Reshaping a nanobody against an HPt domain-containing protein

The surface covered by this nanobody lay mainly on helices of an HPt domain-containing protein from Pirellulaceae. It was a hydrophobic patch edged by charged side chains, with the loop at the chain's C-terminal end nearby.

Target sequence: MIKSKQLIPRFAEAISRLGGDEGLLREMAAITSADLPEVINETDQALCAGKSDQAASGLHKLKGMLSTFETGGATIEIEEMLSFARHREVAKAKTKFDHHRSEIDELVAEIALIATESFCGSGFQPALPIRFRKP

Starting nanobody: QVQLVQSGGGLVQAGGSLRLSCAASVRISRIFAMGWYRQAPGKQRELVADILLSRVPNYADSGKGRFTISRDNAKNTVYLQMNRLKPEDTAVYYCHAQLTFWGDDEAWGQGTQVTVSS

Predicted complex (target, then binder):
């Protein structure tokens, strides 16, 4: 069970990088969460197809999107996947992507949770539903 | 392929006010940053004001205290209210959008002339 209060400590460093503006982080989470499923799907498809350039592009975008919220953990693993894809070792990148997929999915879910709670105390959109997006 | 359509502008006496409007072809709640730039004859385009999502306005020194940027998500429009206008504010004003913070996609409006007579 994940509560809004428990998610703020995880993203405290990201909030600090934004000058302490928690509301800005939550709004960035909303636009990121809208695009993340497509970026992940396109990246996975490129990895499965062995398309090194497309895989590298997708992994680079995914790293940029997620590292806004957290600079360690899953994002370090994505950087290694990107290195494999850039060196045309797409099979290694795919294996590492699959191995860390649950970590990536968990971070994505937590980003989505703070996005839906951005309306607490603001007076706007406090009742937005949380969508489950995993296939 | 975001399109930005500007309105407002024109000729005004020094000390007067104008409001510039910029309507987007997509929901502005999904646009990371929107703002206004201006370009006077013989000068480079410069930032006037921008706003990140719905929360963080930023103003250039030249307009600070006189200009106010706002986003109206319901009308899909960003506004620049310009008060106490000076002749040095004379320029073509451009609406600008940066679609995402992780990408390079941006859009510009067509430009609106603002002329402040002394």
């Amino acid at each position: 069970m994940i509560k809004s209060k428990q998610l703020i400590p995880r993203f405290a460093e990201a909030i600090s990088r934004l000058g302490g503006d928690e509301g800005l982080l939550r709004e960035m989470a909303a636009i990121t969460s809208a695009d993340l499923p497509e970026v992940i799907n396109e990246t996975d498809q490129a990895l499965c197809a062995g398309k090194s350039d497309q895989a590298a592009s997708g992994l680079h975008k995914l790293k940029g999107m997620l590292s806004t919220f957290e600079t360690g953990g899953a994002t370090i693993e994505i950087e290694e996947m990107l290195s494999f894809a850039r060196h045309r070792e797409v099979a290694k990148a795919k294996t590492k992507f699959d191995h860390h997929r649950s970590e990536i999915d968990e971070l994505v879910a937590e980003i989505a949770l703070i996005a839906t709670e951005s309306f607490c105390g603001s007076g706007f959109q406090p009742a937005l539903p949380i969508r489950f997006r995993k296939p | 392929q975001v399109q930005l359509v500007q309105s407002g502008g024109g000729l005004v006496q020094a000390g007067g006010s104008l409001r510039l409007s910029c309507a987007a072809s997509v929901r502005i709640s999904r646009i990371f940053a929107m703002g206004w730039y201006r370009q006077a004859p013989g000068k480079q385009r410069e930032l006037v004001a921008d706003i990140l999502l719905s929360r963080v306005p930023n103003y250039a020194d030249s307009g600070k205290g006189r200009f106010t940027i706002s986003r109206d998500n319901a009308k899909n429009t960003v506004y620049l209210q310009m008060n106490r206008l000076k002749p040095e504010d004379t320029a073509v004003y451009y609406c600008h959008a940066q679609l995402t913070f992780w990408g390079d996609d941006e859009a510009w409006g067509q430009g609106t002339q603002v002329t402040v007579s002394s």

All structures were computed, and each mutation's effect was judged from a predicted interface rather than measured. Numbering is sequential along each chain, not an antibody scheme, and residues are the binder's unless assigned to the target.

At the start, Phe32 of CDR1, Leu52 and Leu53 of CDR2, and Phe101 and Trp102 of CDR3 covered the patch, while Ser54 and Arg55 met its acidic edge. Each variant was made from the working design, the best up to that point.

1. With S54N made, predicted recognition of the target deteriorated. Ser54 had hydrogen-bonded to target Glu27 through both backbone and side chain, an arrangement the longer asparagine may not have matched. The variant could not be placed reliably and was dropped.

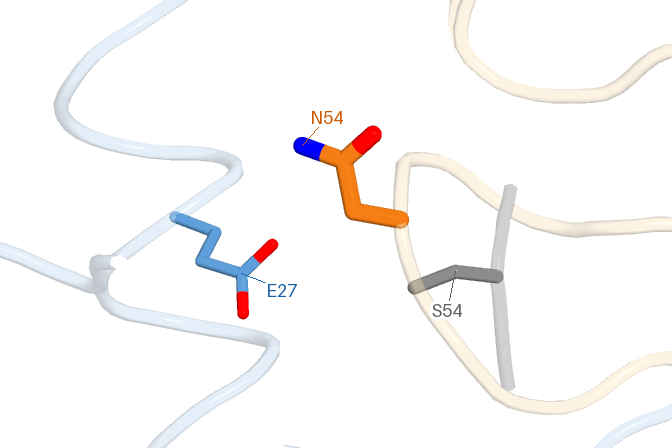
S54N beside target Glu27, with the old side chain gray, the new one orange and the target blue. Throughout, dashed lines are the polar contacts of just the one model drawn; only those that persist from model to model count as bonds in the text.

2. The call for S54I with W102Y was that predicted binding went down. Isoleucine removed the hydroxyl that bonded to target Glu27, and tyrosine shrank a ring system that had spanned target Ile31, Thr32, Asp35, Lys61 and Met65. No dependable complex emerged, and either loss could have been responsible.

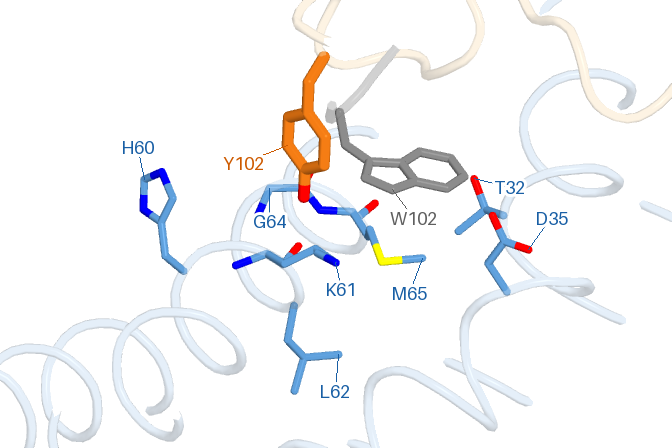
W102Y laid onto the earlier pose, near target Thr32, Asp35, Lys61 and Met65.

3. When L52I was introduced, modelled binding improved. Leucine had rested on target Leu24, whereas isoleucine lay against Leu128 in the target's C-terminal loop, and Phe32 gained contact with target Phe132. Moving the side chain's branch point perhaps suited that loop better. This became the working design.

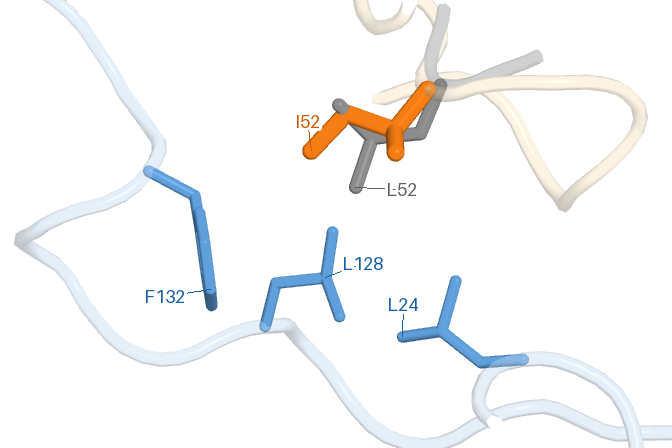
L52I, with the old binder laid onto the new pose, near target Leu24, Leu128 and Phe132.

4. Once I52V and L53P were made, predicted recognition deteriorated sharply, leaving no trustworthy pose. Valine shortened the side chain that had reached target Leu128. Proline replaced a leucine lying across target Glu27, Met28 and Ile31, and may also have distorted CDR2.

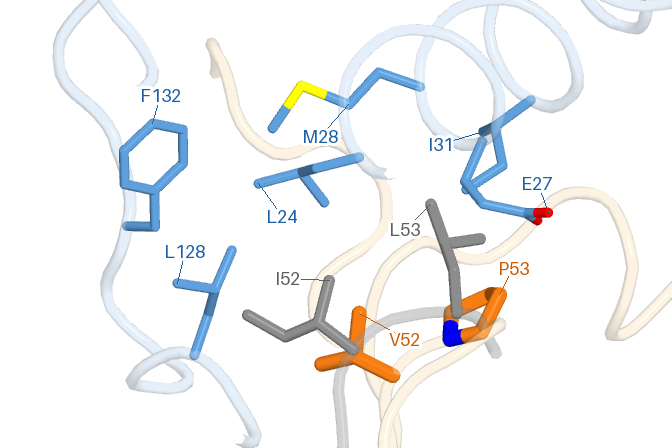
L53P and I52V near target Glu27, Met28, Ile31 and Leu128.

5. For F32V, the forecast was much weaker binding. Phe32 had linked Met28 and Ile31 on the target's helix with Phe132 in its loop. Valine was probably too short to span them, and the binder's placement became uncertain.

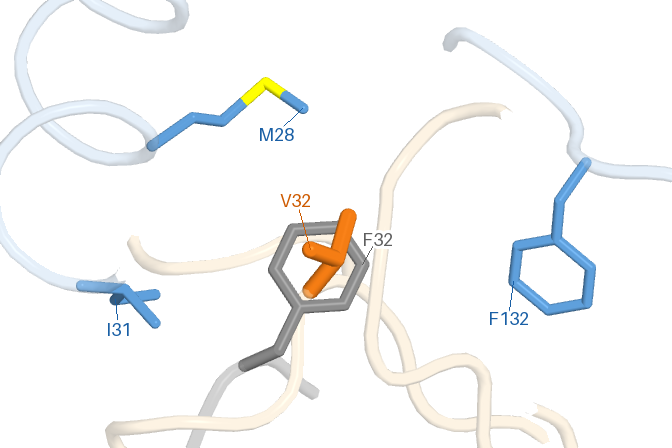
F32V among target Met28, Ile31 and Phe132.

6. When D50E, L53Y, V56T and E106Q entered together, computed binding declined steeply. Asp50 and Glu106 had formed salt bridges with target Arg133 and Lys134 respectively, Val56 had touched target Gln125, and Leu53 had sat on the helix. With all four altered and no reliable structure, the cause could not be isolated.

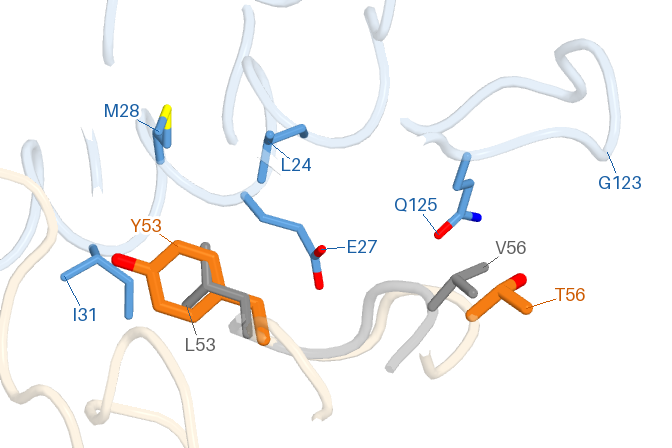
L53Y and V56T near target Glu27, Met28, Ile31 and Gln125.

7. With L53V alone, expected recognition deteriorated greatly, and no convincing complex formed. Valine is hydrophobic but shorter than leucine, which suggested that position 53 needed length to reach target Glu27, Met28 and Ile31.

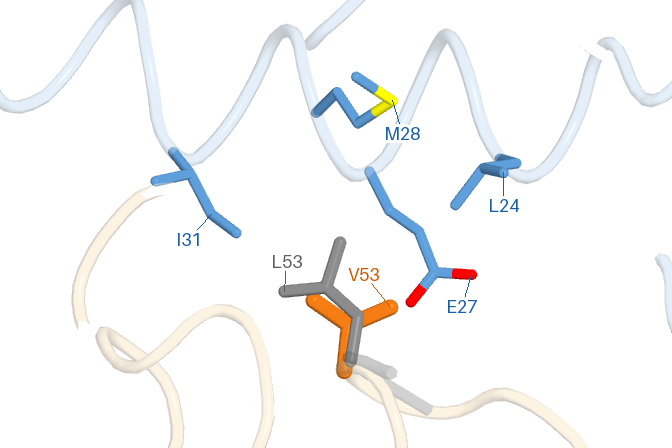
L53V facing target Leu24, Glu27, Met28 and Ile31.

8. The prediction for R30K, S54I, R55K and Q98W put binding far down, with the pose unresolved. Arg30 and Gln98 had only grazed the target, but Arg55 had paired with target Asp21 and Glu27 and hydrogen-bonded to target Gln125. Lysine offers fewer bonding directions and Ile54 lacks a hydroxyl, so this polar network plausibly suffered.

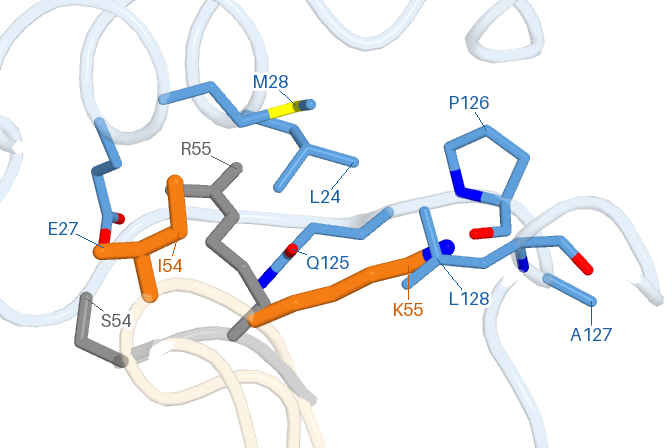
R55K and S54I laid onto the earlier pose, near target Leu24, Glu27 and Gln125.

9. When L53R and R55Q were introduced, modelled binding declined severely. One put a charge against target Met28 and Ile31, and the other removed the charge facing target Asp21 and Glu27. Either could explain why the binder found no settled position.

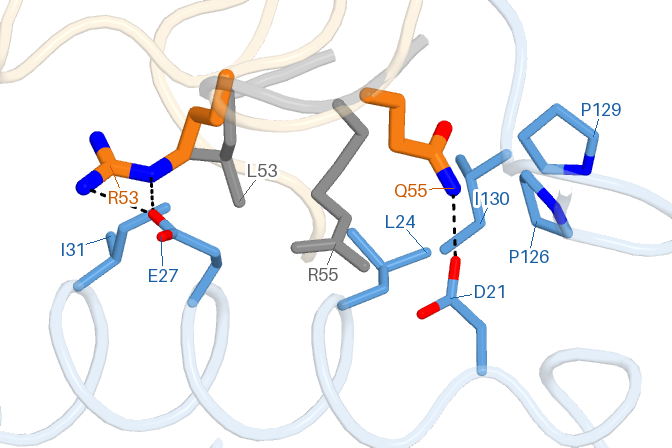
R55Q and L53R near target Asp21, Leu24, Glu27 and Ile31.

10. With L53F and G103T made, predicted recognition improved. Phe53 kept leucine's contacts and added target Leu24, while Thr103 brushed target Lys61 where glycine had made no lasting contact. Ser54 lost its bonds to target Glu27, and Ile52 left target Leu128. Broader aromatic packing may have outweighed those losses, although neither mutation was tested alone. Both were carried forward.

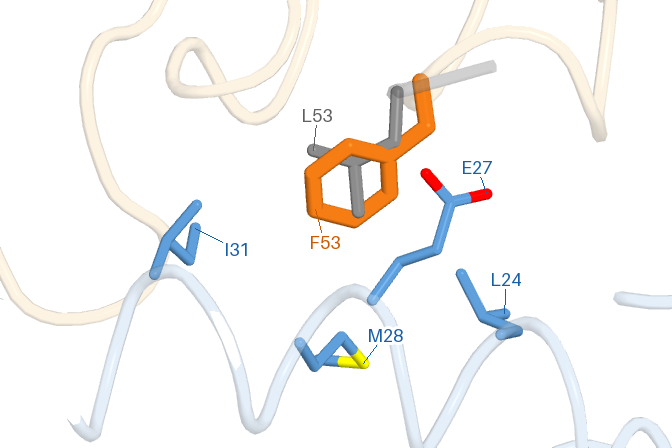
L53F against target Leu24, Glu27, Met28 and Ile31.

11. The call for A33L, V56A, Q98R and L99R was that predicted binding rose greatly. Arg99 formed a salt bridge with target Asp35, where leucine had lacked a steady partner. Ala56 exchanged valine's glancing contacts for a backbone hydrogen bond to target Arg133. Ala33 and Gln98 had both rested on target Phe132; now Leu33 only skimmed it, while Arg98 bonded to its backbone. Asp50 and Arg55 gained salt bridges to target Arg133 and Glu27 respectively, and Phe101 reached target Phe132. The added polar pairing probably helped, and all four mutations joined the working design.

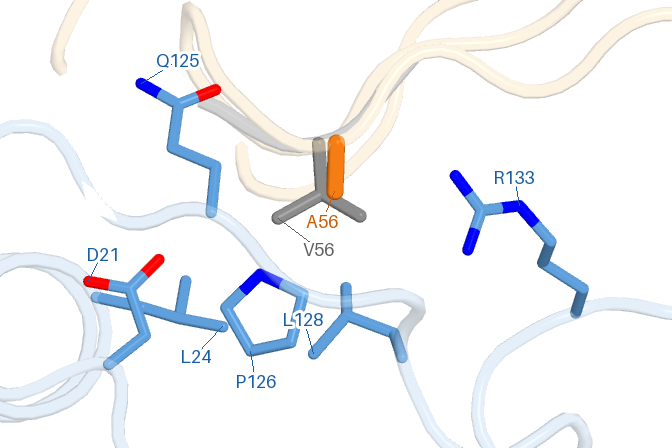
V56A near target Asp21, Leu24, Leu128 and Arg133.

12. When D50W, R98K, R99Y and W102Y were introduced, computed binding declined sharply. Positions 50 and 99 lost their salt bridges, and position 98 its hydrogen bond. Tyr102 bonded to target Asp35 but covered less surface than tryptophan. The pose shifted and Phe32 left target Met28, losses that restored bonds between Ser54 and target Glu27 apparently could not offset.

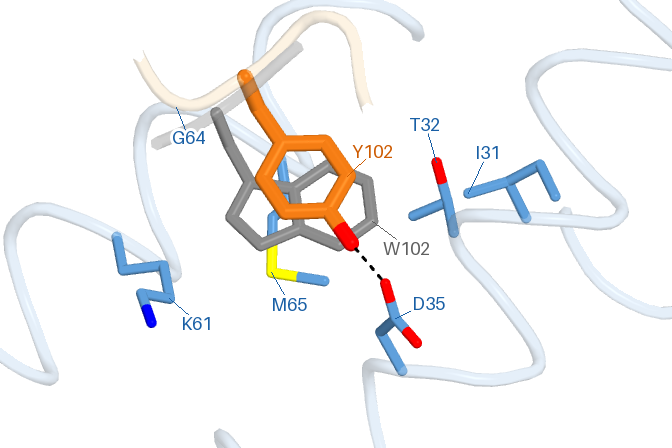
W102Y among target Ile31, Asp35, Lys61 and Met65.

13. With D105E made, expected recognition continued essentially unaltered. Neither acid made steady contact with the target, so the extra length presumably mattered little. Asp105 stayed.

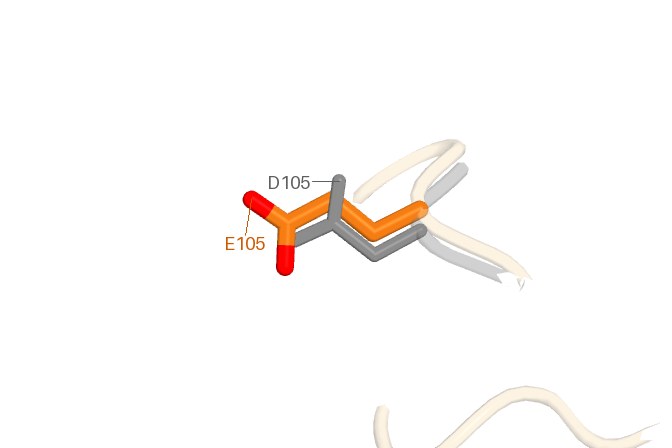
D105E, with no target residue close enough to be drawn.

14. For F101L, the forecast was far weaker binding. Phe101 had touched target Met28, Ile31, Thr68 and Phe132, and leucine kept only the last. Arg98 also lost its hydrogen bond. New contacts from Ile52, Arg55 and Trp102 did not compensate, suggesting that the ring's reach onto the helices mattered more.

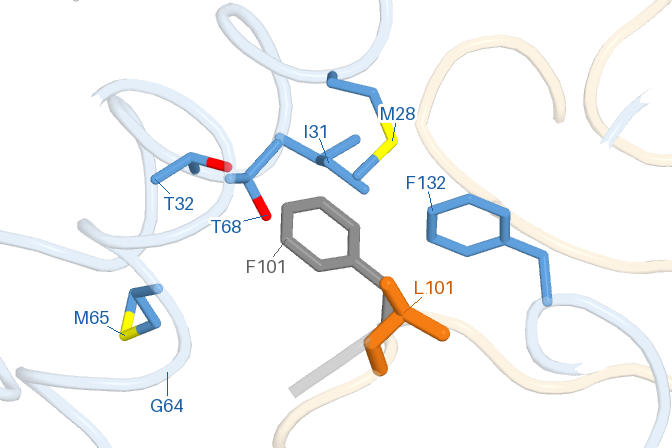
F101L among target Met28, Ile31, Thr68 and Phe132.

15. When F53L and R99L restored two starting residues, modelled binding declined. Position 53 let go of target Leu24, and position 99 lost its salt bridge to target Asp35, although Ser54 again bonded to target Glu27. This supported keeping Phe53 and Arg99 without separating their contributions.

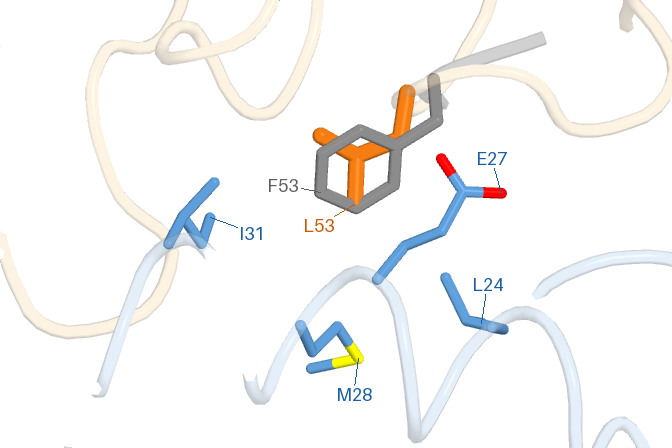
F53L beside target Leu24, Glu27, Met28 and Ile31.

16. With I51F made, predicted recognition stayed about the same. Ile51 had grazed target Arg133, whereas phenylalanine lay on target Phe124. Arg30 and Ser54 gained polar contacts, but Phe32 lost target Met28, and Arg98 and Phe101 lost their hold on target Phe132. The changes seemed to cancel, and Ile51 remained.

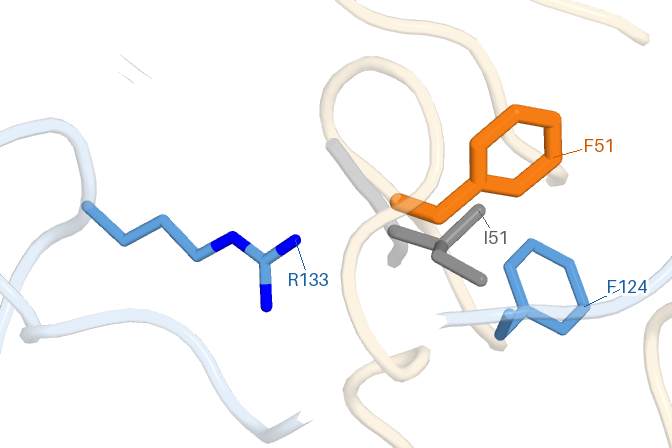
I51F near target Phe124 and Arg133.

17. The prediction for R55L, T100K, F101N and T103Y put binding far down, in a different pose. Leu55 traded arginine's salt bridges for contact with target Leu18 and Met28, and Asn101 left the hydrophobic patch for target Asp35. Lys100 stayed marginal, while Tyr103 hydrogen-bonded to target Glu42. Losing Arg55 and Phe101 together probably unseated the binder.

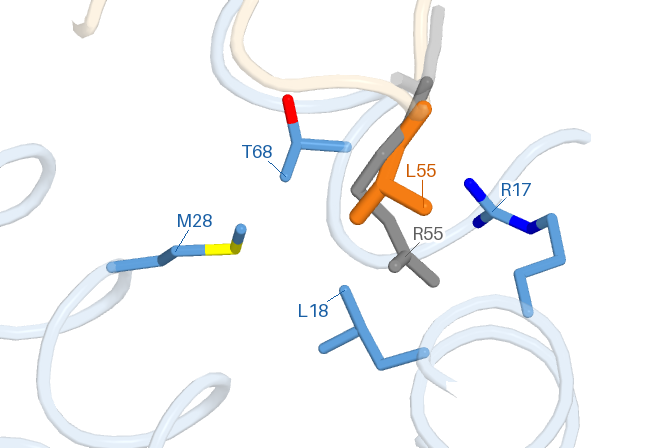
R55L, with the old binder laid onto the new pose, near target Arg17, Leu18, Met28 and Thr68.

18. When F32E, D50Y, F53L and T100L were introduced, computed binding declined steeply, with no credible placement. Thr100 had been peripheral, so the likelier causes were an acid facing target Met28 and Ile31, the lost pairing with target Arg133, and a smaller side chain at 53.

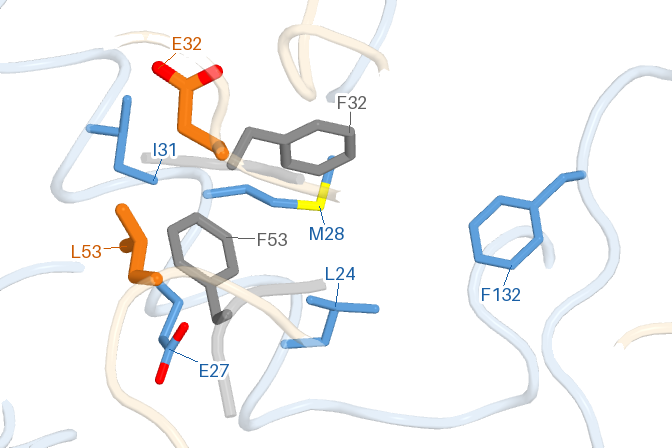
F53L and F32E near target Leu24, Met28, Ile31 and Phe132.

The best design was variant 11, carrying A33L, L52I, L53F, V56A, Q98R, L99R and G103T. Its interface was modelled with confidence, and its predicted binding was far better than that of the starting nanobody.

Final sequence: QVQLVQSGGGLVQAGGSLRLSCAASVRISRIFLMGWYRQAPGKQRELVADIIFSRAPNYADSGKGRFTISRDNAKNTVYLQMNRLKPEDTAVYYCHARRTFWTDDEAWGQGTQVTVSS

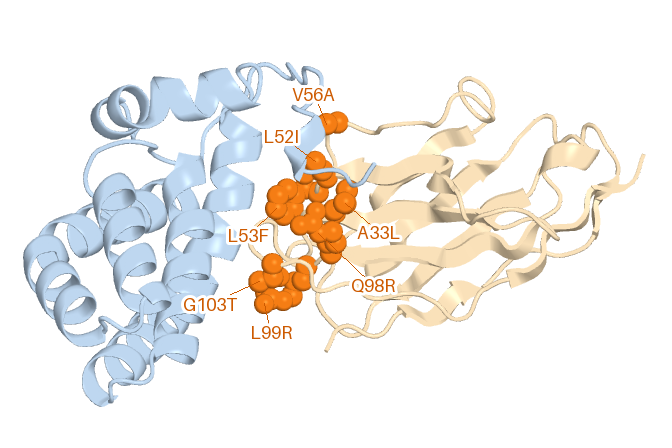
The final complex, with the target pale blue, the binder pale orange and side chains that differ from the start as orange spheres.

The predictions favored an aromatic core over target Met28 and Ile31: phenylalanine at binder positions 32, 53 and 101, with Trp102 extending toward target Lys61 and Met65. Around it they favored complementary charges, with Arg55 facing target Asp21 and Glu27, Arg99 facing target Asp35, and Asp50 and Glu106 facing target Arg133 and Lys134. Ile52, Arg98 and the backbone of Ala56 also engaged the target's loop, and serine was preferred to asparagine at 54.

The clearest thing to avoid was shrinking the core, since single mutations at 32, 53 and 101 each brought large predicted losses. Variants that removed salt bridges or put charge into the core also fared poorly, though always with other mutations present. Positions 51 and 105 tolerated the changes tried without any clear gain.